User: The target is a HigB family toxin from a type II toxin-antitoxin system in Hymenobacter, possibly just one domain of the protein.

Target sequence: MVIIKLQPLRDFIAAYPDARASLSQWITTVEQADWGTPNELKSVYPNASLVANDRVVFNISGNRYRLVVLIIYRVRTVFIRFIGPHSAYDQLDVATV

Starting antibody Fv: VH: QVQLVQSGAEVKKPGSSVKVSCKASGGTSPIRSASWVRQAPGQGLEWMGWILAVTEYPNYAQKFQGRVIITADESSNTAYMELNSLKSEDTAVYYCAKPVQKPVKVGGRIRLKTDDIWGQGTMVTVSS VL: DIVLTQTPLSLPVSLGDQASISCRSSQSLLNSNGNTYLHWYLQKPGQSPKLLIYKVSNRASGVPDRFSGSGSGTDFTLKISRVEAEDLGVYFCSQSLSFSAKTFGAGTKLELK

Backbone model:
């Protein structure tokens, strides 16, 4: 998949250094993937949540952080929409972020 | 077309250090990752380590842990490998490599095929 | 470390022959995510290595369909249906099951009889 604008993840790692390893592994896995469907993604990330408006939510560093992306499977493209601690995620409208 | 261009051959004494550069050129995307692999004369391939440049996240082979430092500079689009405390056994060609995803159109959809690019190699000779 | 054992180490062929190269891993290369992280590289004489096959059976871009990979768990095979002169060189299997512990097989030299 092609990930658009990685700067938010870099900024998050600067603020939350314990996320570096798990976000780096996530970036590497996604960049090497060729997911054409949500089911193909779920085969690799069974605990990922599929949400309305093509949002997908990943758990990062166990349950400490949430990563929300928008995926356009037809063009193999991933947009970073939100990265943050669980408390900030709980206040979020995931479908519209 | 993206190319990886490495720094030139080096002759080093035992106990010294070497720093090999690997510059990505001819593309529009920054270097995102780089792997380092070496090949002693007449021998096979040996993986040394890898870096994800955007997160500054290196991974080293256990054999080189504590002797190797892999870095990347996105502003210059260059990765580096530094090997310290050189021994004669470190005489090898040192390669950098990175993955490349190539888009292919299939019926109004995009598929991604994996490929890679490798630098030309850098001969490092360690002699007493 | 995961040890990869390639057989044969040297494979003399005539052009047009079928060739088969084996790679055996000291442990399973199947990840819990369902992917198997076994790859094949070709190093032609005087050249850098190049990715040939990734994740057992996927051809890299521009690789002809006369190359095929197969296998599972610990046992893997690369086949060339009809050897051409441009296929000569050293073939390496590689594993990337862990981000920190990648290894290569010793190589198989494909050469003319």
């Amino acid at each position: 998949m092609v990930i658009i604008k990685l700067q938010p993840l870099r900024d998050f790692i600067a603020a939350y250094p314990d996320a570096r390893a798990s976000l780096s592994q996530w970036i590497t896995t996604v960049e090497q993937a060729d997911w054409g469907t949500p089911n193909e993604l779920k085969s690799v990330y069974p605990n990922a949540s599929l949400v309305a408006n093509d949002r997908v939510v990943f758990n990062i560093s166990g349950n400490r952080y949430r990563l929300v992306v928008l995926i356009i499977y037809r063009v193999r493209t991933v947009f970073i929409r939100f990265i943050g601690p669980h408390s900030a995620y709980d206040q979020l409208d995931v479908a519209t972020v | 077309q993206v190319q990886l261009v490495q720094s030139g051959a080096e002759v080093k004494k035992p106990g010294s250090s070497v720093k090999v550069s690997c510059k990505a050129s001819g593309g529009t995307s920054p270097i995102r990752s780089a792997s380092w692999v070496r090949q002693a004369p007449g021998q096979g391939l040996e993986w040394m380590g890898w870096i994800l440049a955007v997160t500054e996240y290196p991974n080293y082979a256990q054999k080189f842990q504590g002797r190797v430092i892999i870095t990347a500079d996105e502003s210059s689009n260059t990765a580096y490998m530094e090997l310290n405390s050189l021994k004669s056994e470190d005489t090898a060609v040192y390669y950098c490599a990175k993955p490349v995803q190539k888009p292919v159109k299939v019926g109004g959809r995009i598929r991604l095929k994996t490929d890679d690019i490798w630098g030309q190699g850098t001969m490092v000779t360690v002699s007493s | 470390d995961i040890v990869l054992t390639q057989t044969p180490l040297s494979l003399p062929v005539s052009l047009g022959d079928q060739a088969s190269i084996s790679c055996r891993s000291s442990q399973s290369l199947l990840n819990s995510n369902g992917n198997t992280y076994l790859h094949w590289y070709l190093q032609k004489p005087g050249q850098s290595p190049k990715l040939l096959i990734y994740k057992v059976s996927n051809r890299a871009s521009g690789v002809p369909d006369r190359f095929s990979g197969s296998g599972s768990g610990t046992d893997f095979t690369l086949k060339i249906s009809r050897v051409e002169a441009e296929d000569l060189g050293v073939y390496f299997c590689s594993q990337s099951l862990s981000f920190s512990a990648k290894t290569f097989g010793a190589g198989t030299k494909l050469e003319l009889k």

Where is the site?

Model: It spans the target's N-terminal strand, the helices carrying Arg10 and Ser24, and the loops around Asp34 and Arg74. Numbering is sequential along each chain, with no antibody scheme. Antibody residues are marked heavy or light; all others are the target's. Every structure and binding effect here is predicted by computation, not measured in a laboratory.

User: What does heavy R32V + L112E do?

Model: Predicted affinity falls sharply, and no reliable pose emerges. In the parent sequence, heavy Arg32 touches Leu6 and forms a salt bridge with Glu31, which valine cannot do. Heavy Leu112 rests against Met1 and Arg76, with its backbone hydrogen-bonded to Asp34. Glutamate would put a negative charge near that aspartate, so either mutation could be responsible.

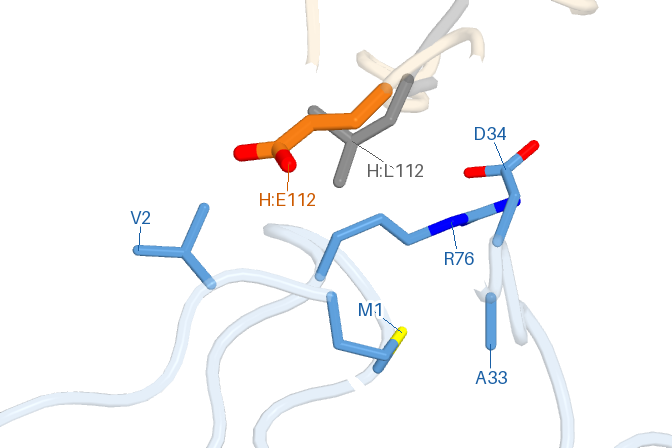
Heavy L112E, overlaid on the parent pose near Met1, Asp34 and Arg76, with the old side chain gray, the new one orange and target residues blue. In every panel, a dashed line is a polar contact in that particular model; only those that persist from model to model count as bonds in the text.

User: And heavy L52F + light N35H?

Model: This variant is a far poorer predicted binder, with no dependable placement. Heavy Leu52 lies against Ser24 and Ile27, where a phenyl ring may be too bulky. Light Asn35 only grazes Val44, but its mutation cannot be ruled out as a cause.

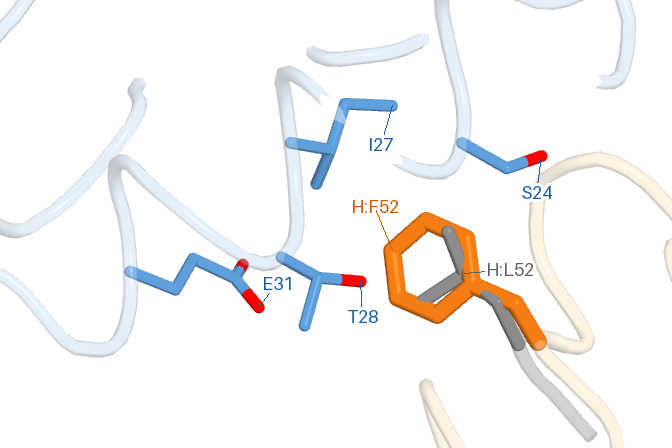
Heavy L52F beside Ser24, Ile27 and Thr28.

User: How about heavy Y57R + L112Y?

Model: The modelled interaction gets much weaker, and the pose becomes uncertain. Heavy Tyr57 covers Arg20, Ala21 and Ser24; arginine would trade its flat ring for a flexible, positive side chain next to Arg20. Heavy Tyr112 also needs more room than leucine.

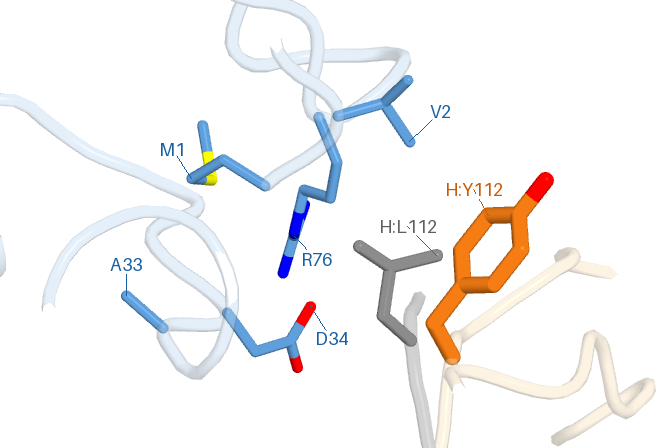
Heavy L112Y, overlaid on the parent pose near Met1, Asp34 and Arg76.

User: What about heavy V54L + Y57F?

Model: It ranks worse. Heavy Phe57 keeps Ala21 and Ser24 but loses Arg20, suggesting a role for the tyrosine hydroxyl. Heavy Leu54 still touches Leu6 and now leans on Arg10, but the backbone hydrogen bond to that arginine disappears. A new one from heavy Gly108 to Arg74 apparently does not compensate.

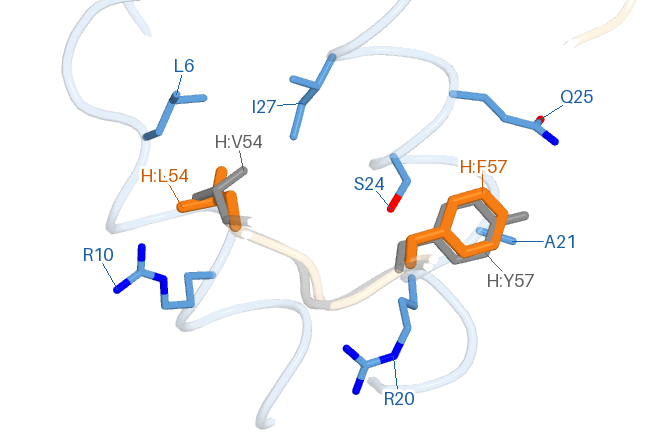
Heavy V54L + Y57F near Leu6, Arg10, Arg20, Ala21 and Ser24.

User: What happens with heavy A53R + L112F?

Model: Predicted binding is greatly reduced, leaving no trustworthy pose. Heavy Ala53 has no consistent target contact, though a long, charged replacement might disturb CDR-H2. Heavy Phe112 could also fit poorly in the leucine's place by Met1 and Arg76.

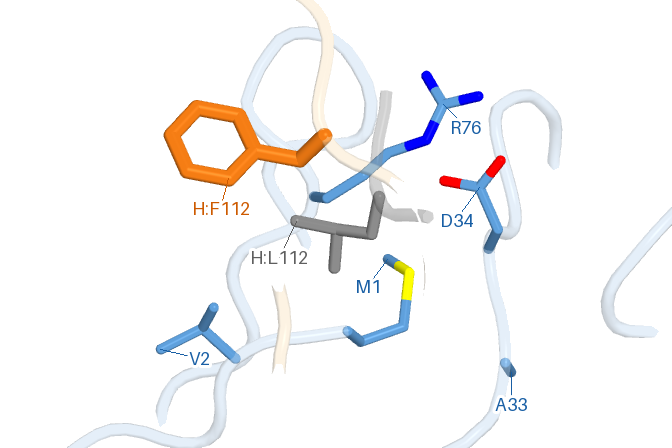
Heavy L112F, overlaid on the parent pose near Met1, Asp34 and Arg76.

User: And heavy Y57I + R111N?

Model: The variant ranks far worse and cannot be placed reliably. Isoleucine lacks the broad face that heavy Tyr57 lays on the helix, while asparagine cannot form the salt bridge heavy Arg111 makes with Asp34. Both losses plausibly matter.

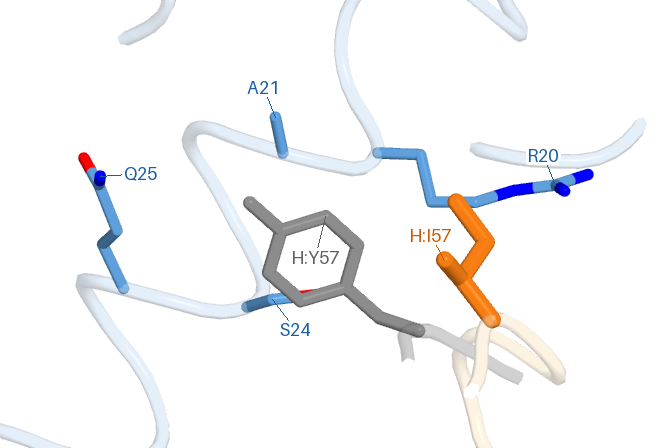
Heavy Y57I beside Arg20, Ala21 and Ser24.

User: How does heavy Y57N + L112F fare?

Model: Predicted affinity drops steeply, again without a clear pose. Small, polar heavy Asn57 would cover less of the helix around Ala21 than tyrosine. Both mutated positions also feature in earlier setbacks, so the blame cannot be divided.

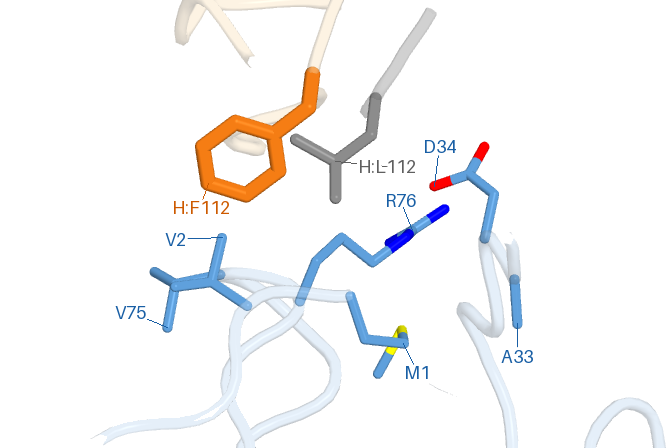
Heavy L112F near Met1, Asp34, Val75 and Arg76.

User: What about heavy V100T + L112I?

Model: Predicted binding is essentially unchanged, and the parent sequence stays. Heavy position 100 makes no lasting target contact with either residue. Heavy Ile112 retains the Arg76 contact and the backbone bond to Asp34. It loses Met1, whose backbone gains a hydrogen bond with heavy Gln101. An aliphatic residue of leucine's size seems tolerated.

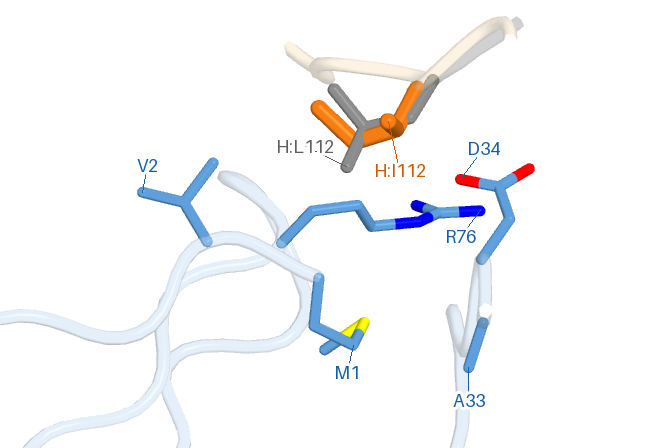
Heavy L112I among Met1, Asp34 and Arg76.

User: And heavy Q101Y + L112I?

Model: This is a better predicted binder and becomes the parent sequence. Heavy Gln101 only brushes Glu31 and Gln32, whereas tyrosine lays its ring against them. Heavy Ile112 contacts Met1, Asp34 and Arg76 and keeps its backbone bond. Heavy Pro103 now meets Val2, heavy Gly108 hydrogen-bonds to Arg74, and heavy Arg109 no longer sits close to the like-charged Arg76. Tyrosine is a plausible contributor, given the previous neutral result with isoleucine, but it is never tested alone.

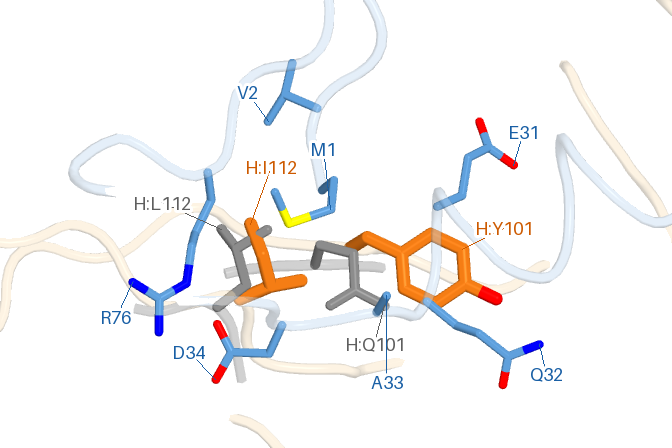
Heavy Q101Y + L112I near Met1, Glu31, Gln32, Asp34 and Arg76.

User: What does heavy L52N + T114H do?

Model: The modelled interaction gets stronger, and both mutations carry forward. Heavy Asn52 only skims Ser24, Ile27 and Thr28, giving up the leucine's packing. Heavy His114 reaches the target where threonine has no stable contact, resting on Gln32 and hydrogen-bonding to its backbone. That may outweigh the lost packing, though the effects are not separated.

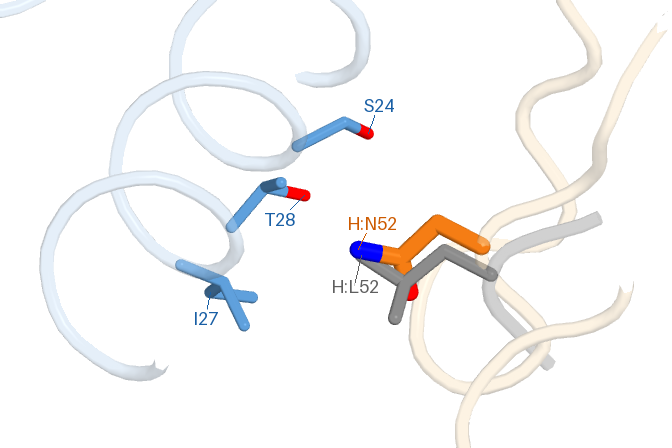
Heavy L52N beside Ser24, Ile27 and Thr28.

User: How about heavy P58T + light F99W?

Model: Predicted affinity rises, making this the parent sequence. Light Trp99 keeps the phenylalanine's contacts with Gln25 and Thr28 and extends to Ser24, although heavy Trp50 loses Thr28. The larger ring may cover this helix better. Heavy position 58 has no regular target contact before or after, but could influence the loop's shape.

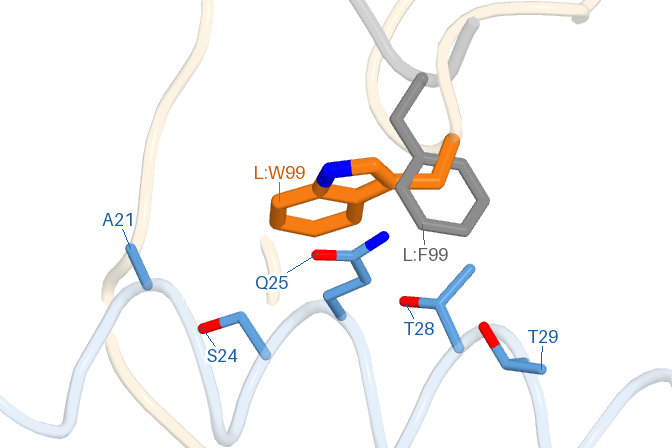
Light F99W beside Ser24, Gln25 and Thr28.

User: And heavy Y57R + R111L?

Model: Predicted binding is severely reduced, and the placement is unreliable. The variant removes both the heavy Tyr57 ring beside Arg20 and the heavy Arg111 charge paired with Asp34. Leucine would also end that residue's repulsion with Arg76, but any such relief appears insufficient.

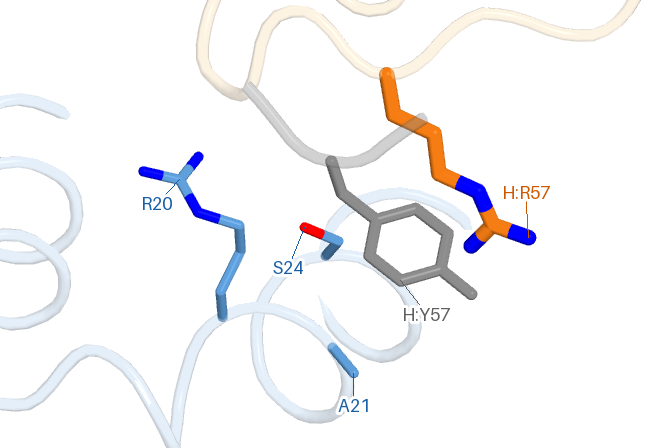
Heavy Y57R beside Arg20, Ala21 and Ser24.

User: What happens with heavy T55N + E56D?

Model: It ranks far worse, with no convincing pose. Heavy Thr55 nestles against Ile13 and Ser24, hydrogen-bonding to Ser24 and, through a backbone interaction, to Arg20. Asparagine is also polar, but lacks threonine's methyl group and branched shape. Heavy Glu56 scarcely reaches Arg20, so the threonine looks like the costlier loss, though that is an inference.

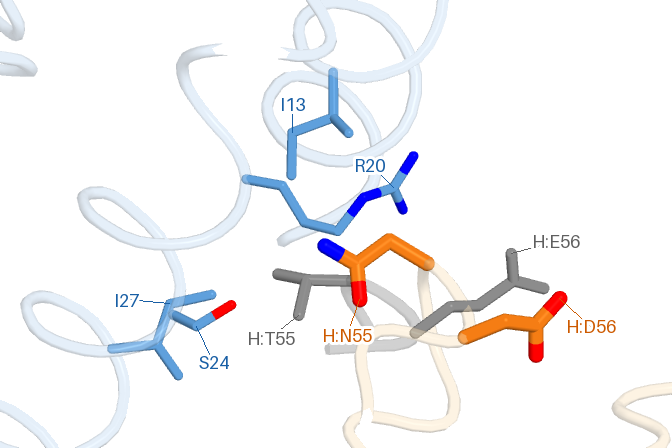
Heavy T55N + E56D, overlaid on the parent pose near Ile13, Arg20 and Ser24.

User: What about heavy R111D + I112Y?

Model: The variant is a poorer predicted binder. Reversing the charge gives heavy Asp111 a salt bridge with Arg76, but turns attraction to Asp34 into repulsion. Heavy Tyr112 contacts Val2 and Arg76, losing Met1 and Asp34, including the backbone bond, and heavy Pro103 leaves Val2. An aromatic ring can therefore be accommodated here, but apparently in a less favorable arrangement.

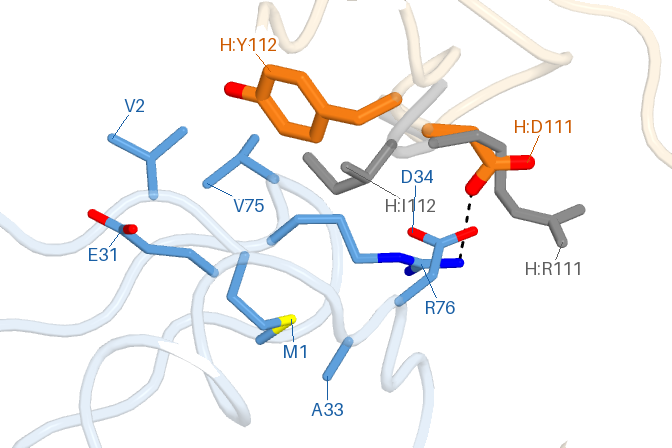
Heavy R111D + I112Y near Met1, Val2, Asp34 and Arg76.

User: And heavy Y57R + G108K?

Model: The modelled interaction weakens drastically, and the pose is in doubt. Heavy Arg57 again brings positive charge toward Arg20. The backbone of heavy Gly108 hydrogen-bonds to Arg74, and lysine might both restrict the loop and repel that arginine.

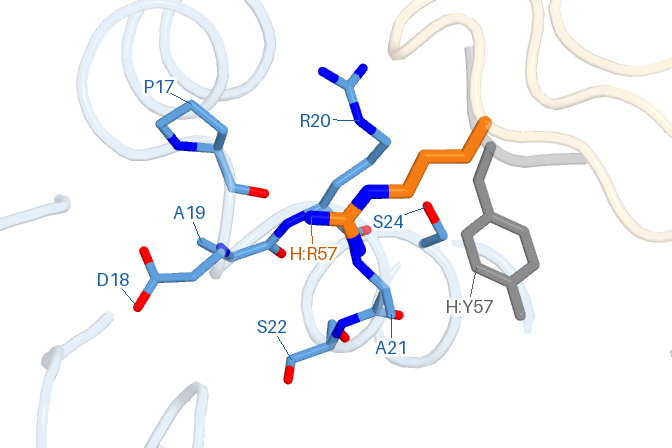
Heavy Y57R, overlaid on the parent pose near Arg20, Ala21 and Ser24.

User: How does heavy P103L + light Y37F fare?

Model: It ranks about the same, so neither mutation is kept. Heavy Leu103 meets Val2 as proline does, and light Phe37, like tyrosine, hardly touches Gln32. The backbone hydrogen bond between heavy Ile110 and Arg74 disappears without an evident net cost.

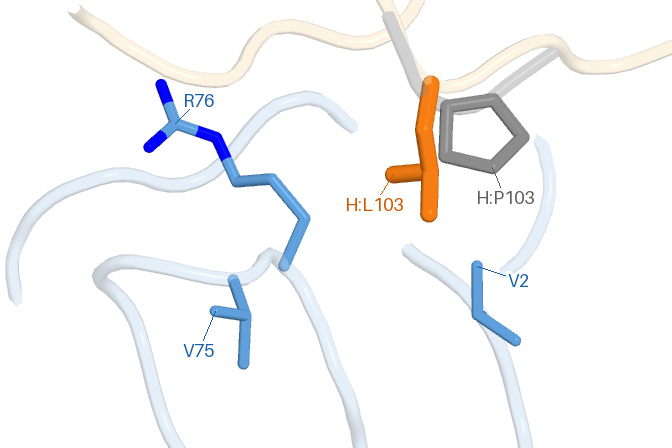
Heavy P103L near Val2, Val75 and Arg76.

User: Which design is best overall?

Model: The one carrying heavy L52N + P58T + Q101Y + L112I + T114H and light F99W. It is a far better predicted binder than the start, with a confidently modelled interface.

Final sequence: VH: QVQLVQSGAEVKKPGSSVKVSCKASGGTSPIRSASWVRQAPGQGLEWMGWINAVTEYTNYAQKFQGRVIITADESSNTAYMELNSLKSEDTAVYYCAKPVYKPVKVGGRIRIKHDDIWGQGTMVTVSS VL: DIVLTQTPLSLPVSLGDQASISCRSSQSLLNSNGNTYLHWYLQKPGQSPKLLIYKVSNRASGVPDRFSGSGSGTDFTLKISRVEAEDLGVYFCSQSLSWSAKTFGAGTKLELK

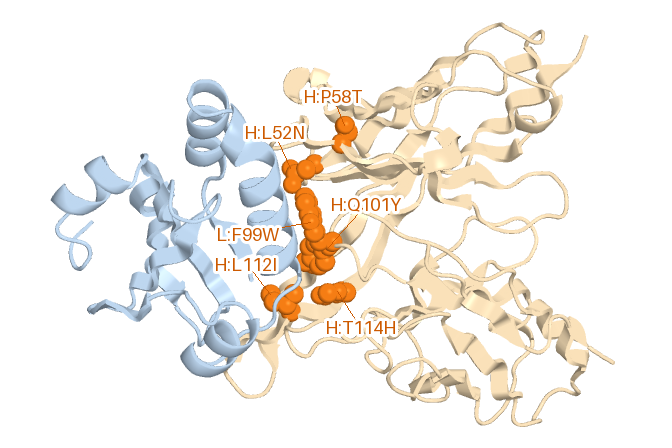
The final complex, with the target pale blue, the antibody pale orange and side chains that differ from the start as orange spheres.

User: What does this target want from a binder?

Model: The predictions favor broad, uncharged side chains against the helix from Arg20 to Gln32: heavy Tyr57 at Arg20 and Ala21, light Trp99 at Gln25 and Thr28, and heavy Tyr101 and His114 at Gln32. Small, hydrogen-bonding heavy Thr55 suits the spot between Ile13 and Ser24.

They also favor matched charges, with heavy Arg32 at Glu31, heavy Arg111 at Asp34 and framework heavy Glu74 at Arg10, though that glutamate is never varied. In CDR-H3, heavy position 112 suits leucine or isoleucine between Met1 and Arg76, and heavy Ile110 rests on Val75 with a backbone bond to Arg76.

The predictions argue against replacing heavy Tyr57, Thr55 or those paired arginines, against an aromatic or acidic residue at heavy position 112, and against extra bulk at heavy position 52. Since all mutations come in pairs, these preferences are inferences, firmest where the pattern repeats, as at heavy positions 57 and 112.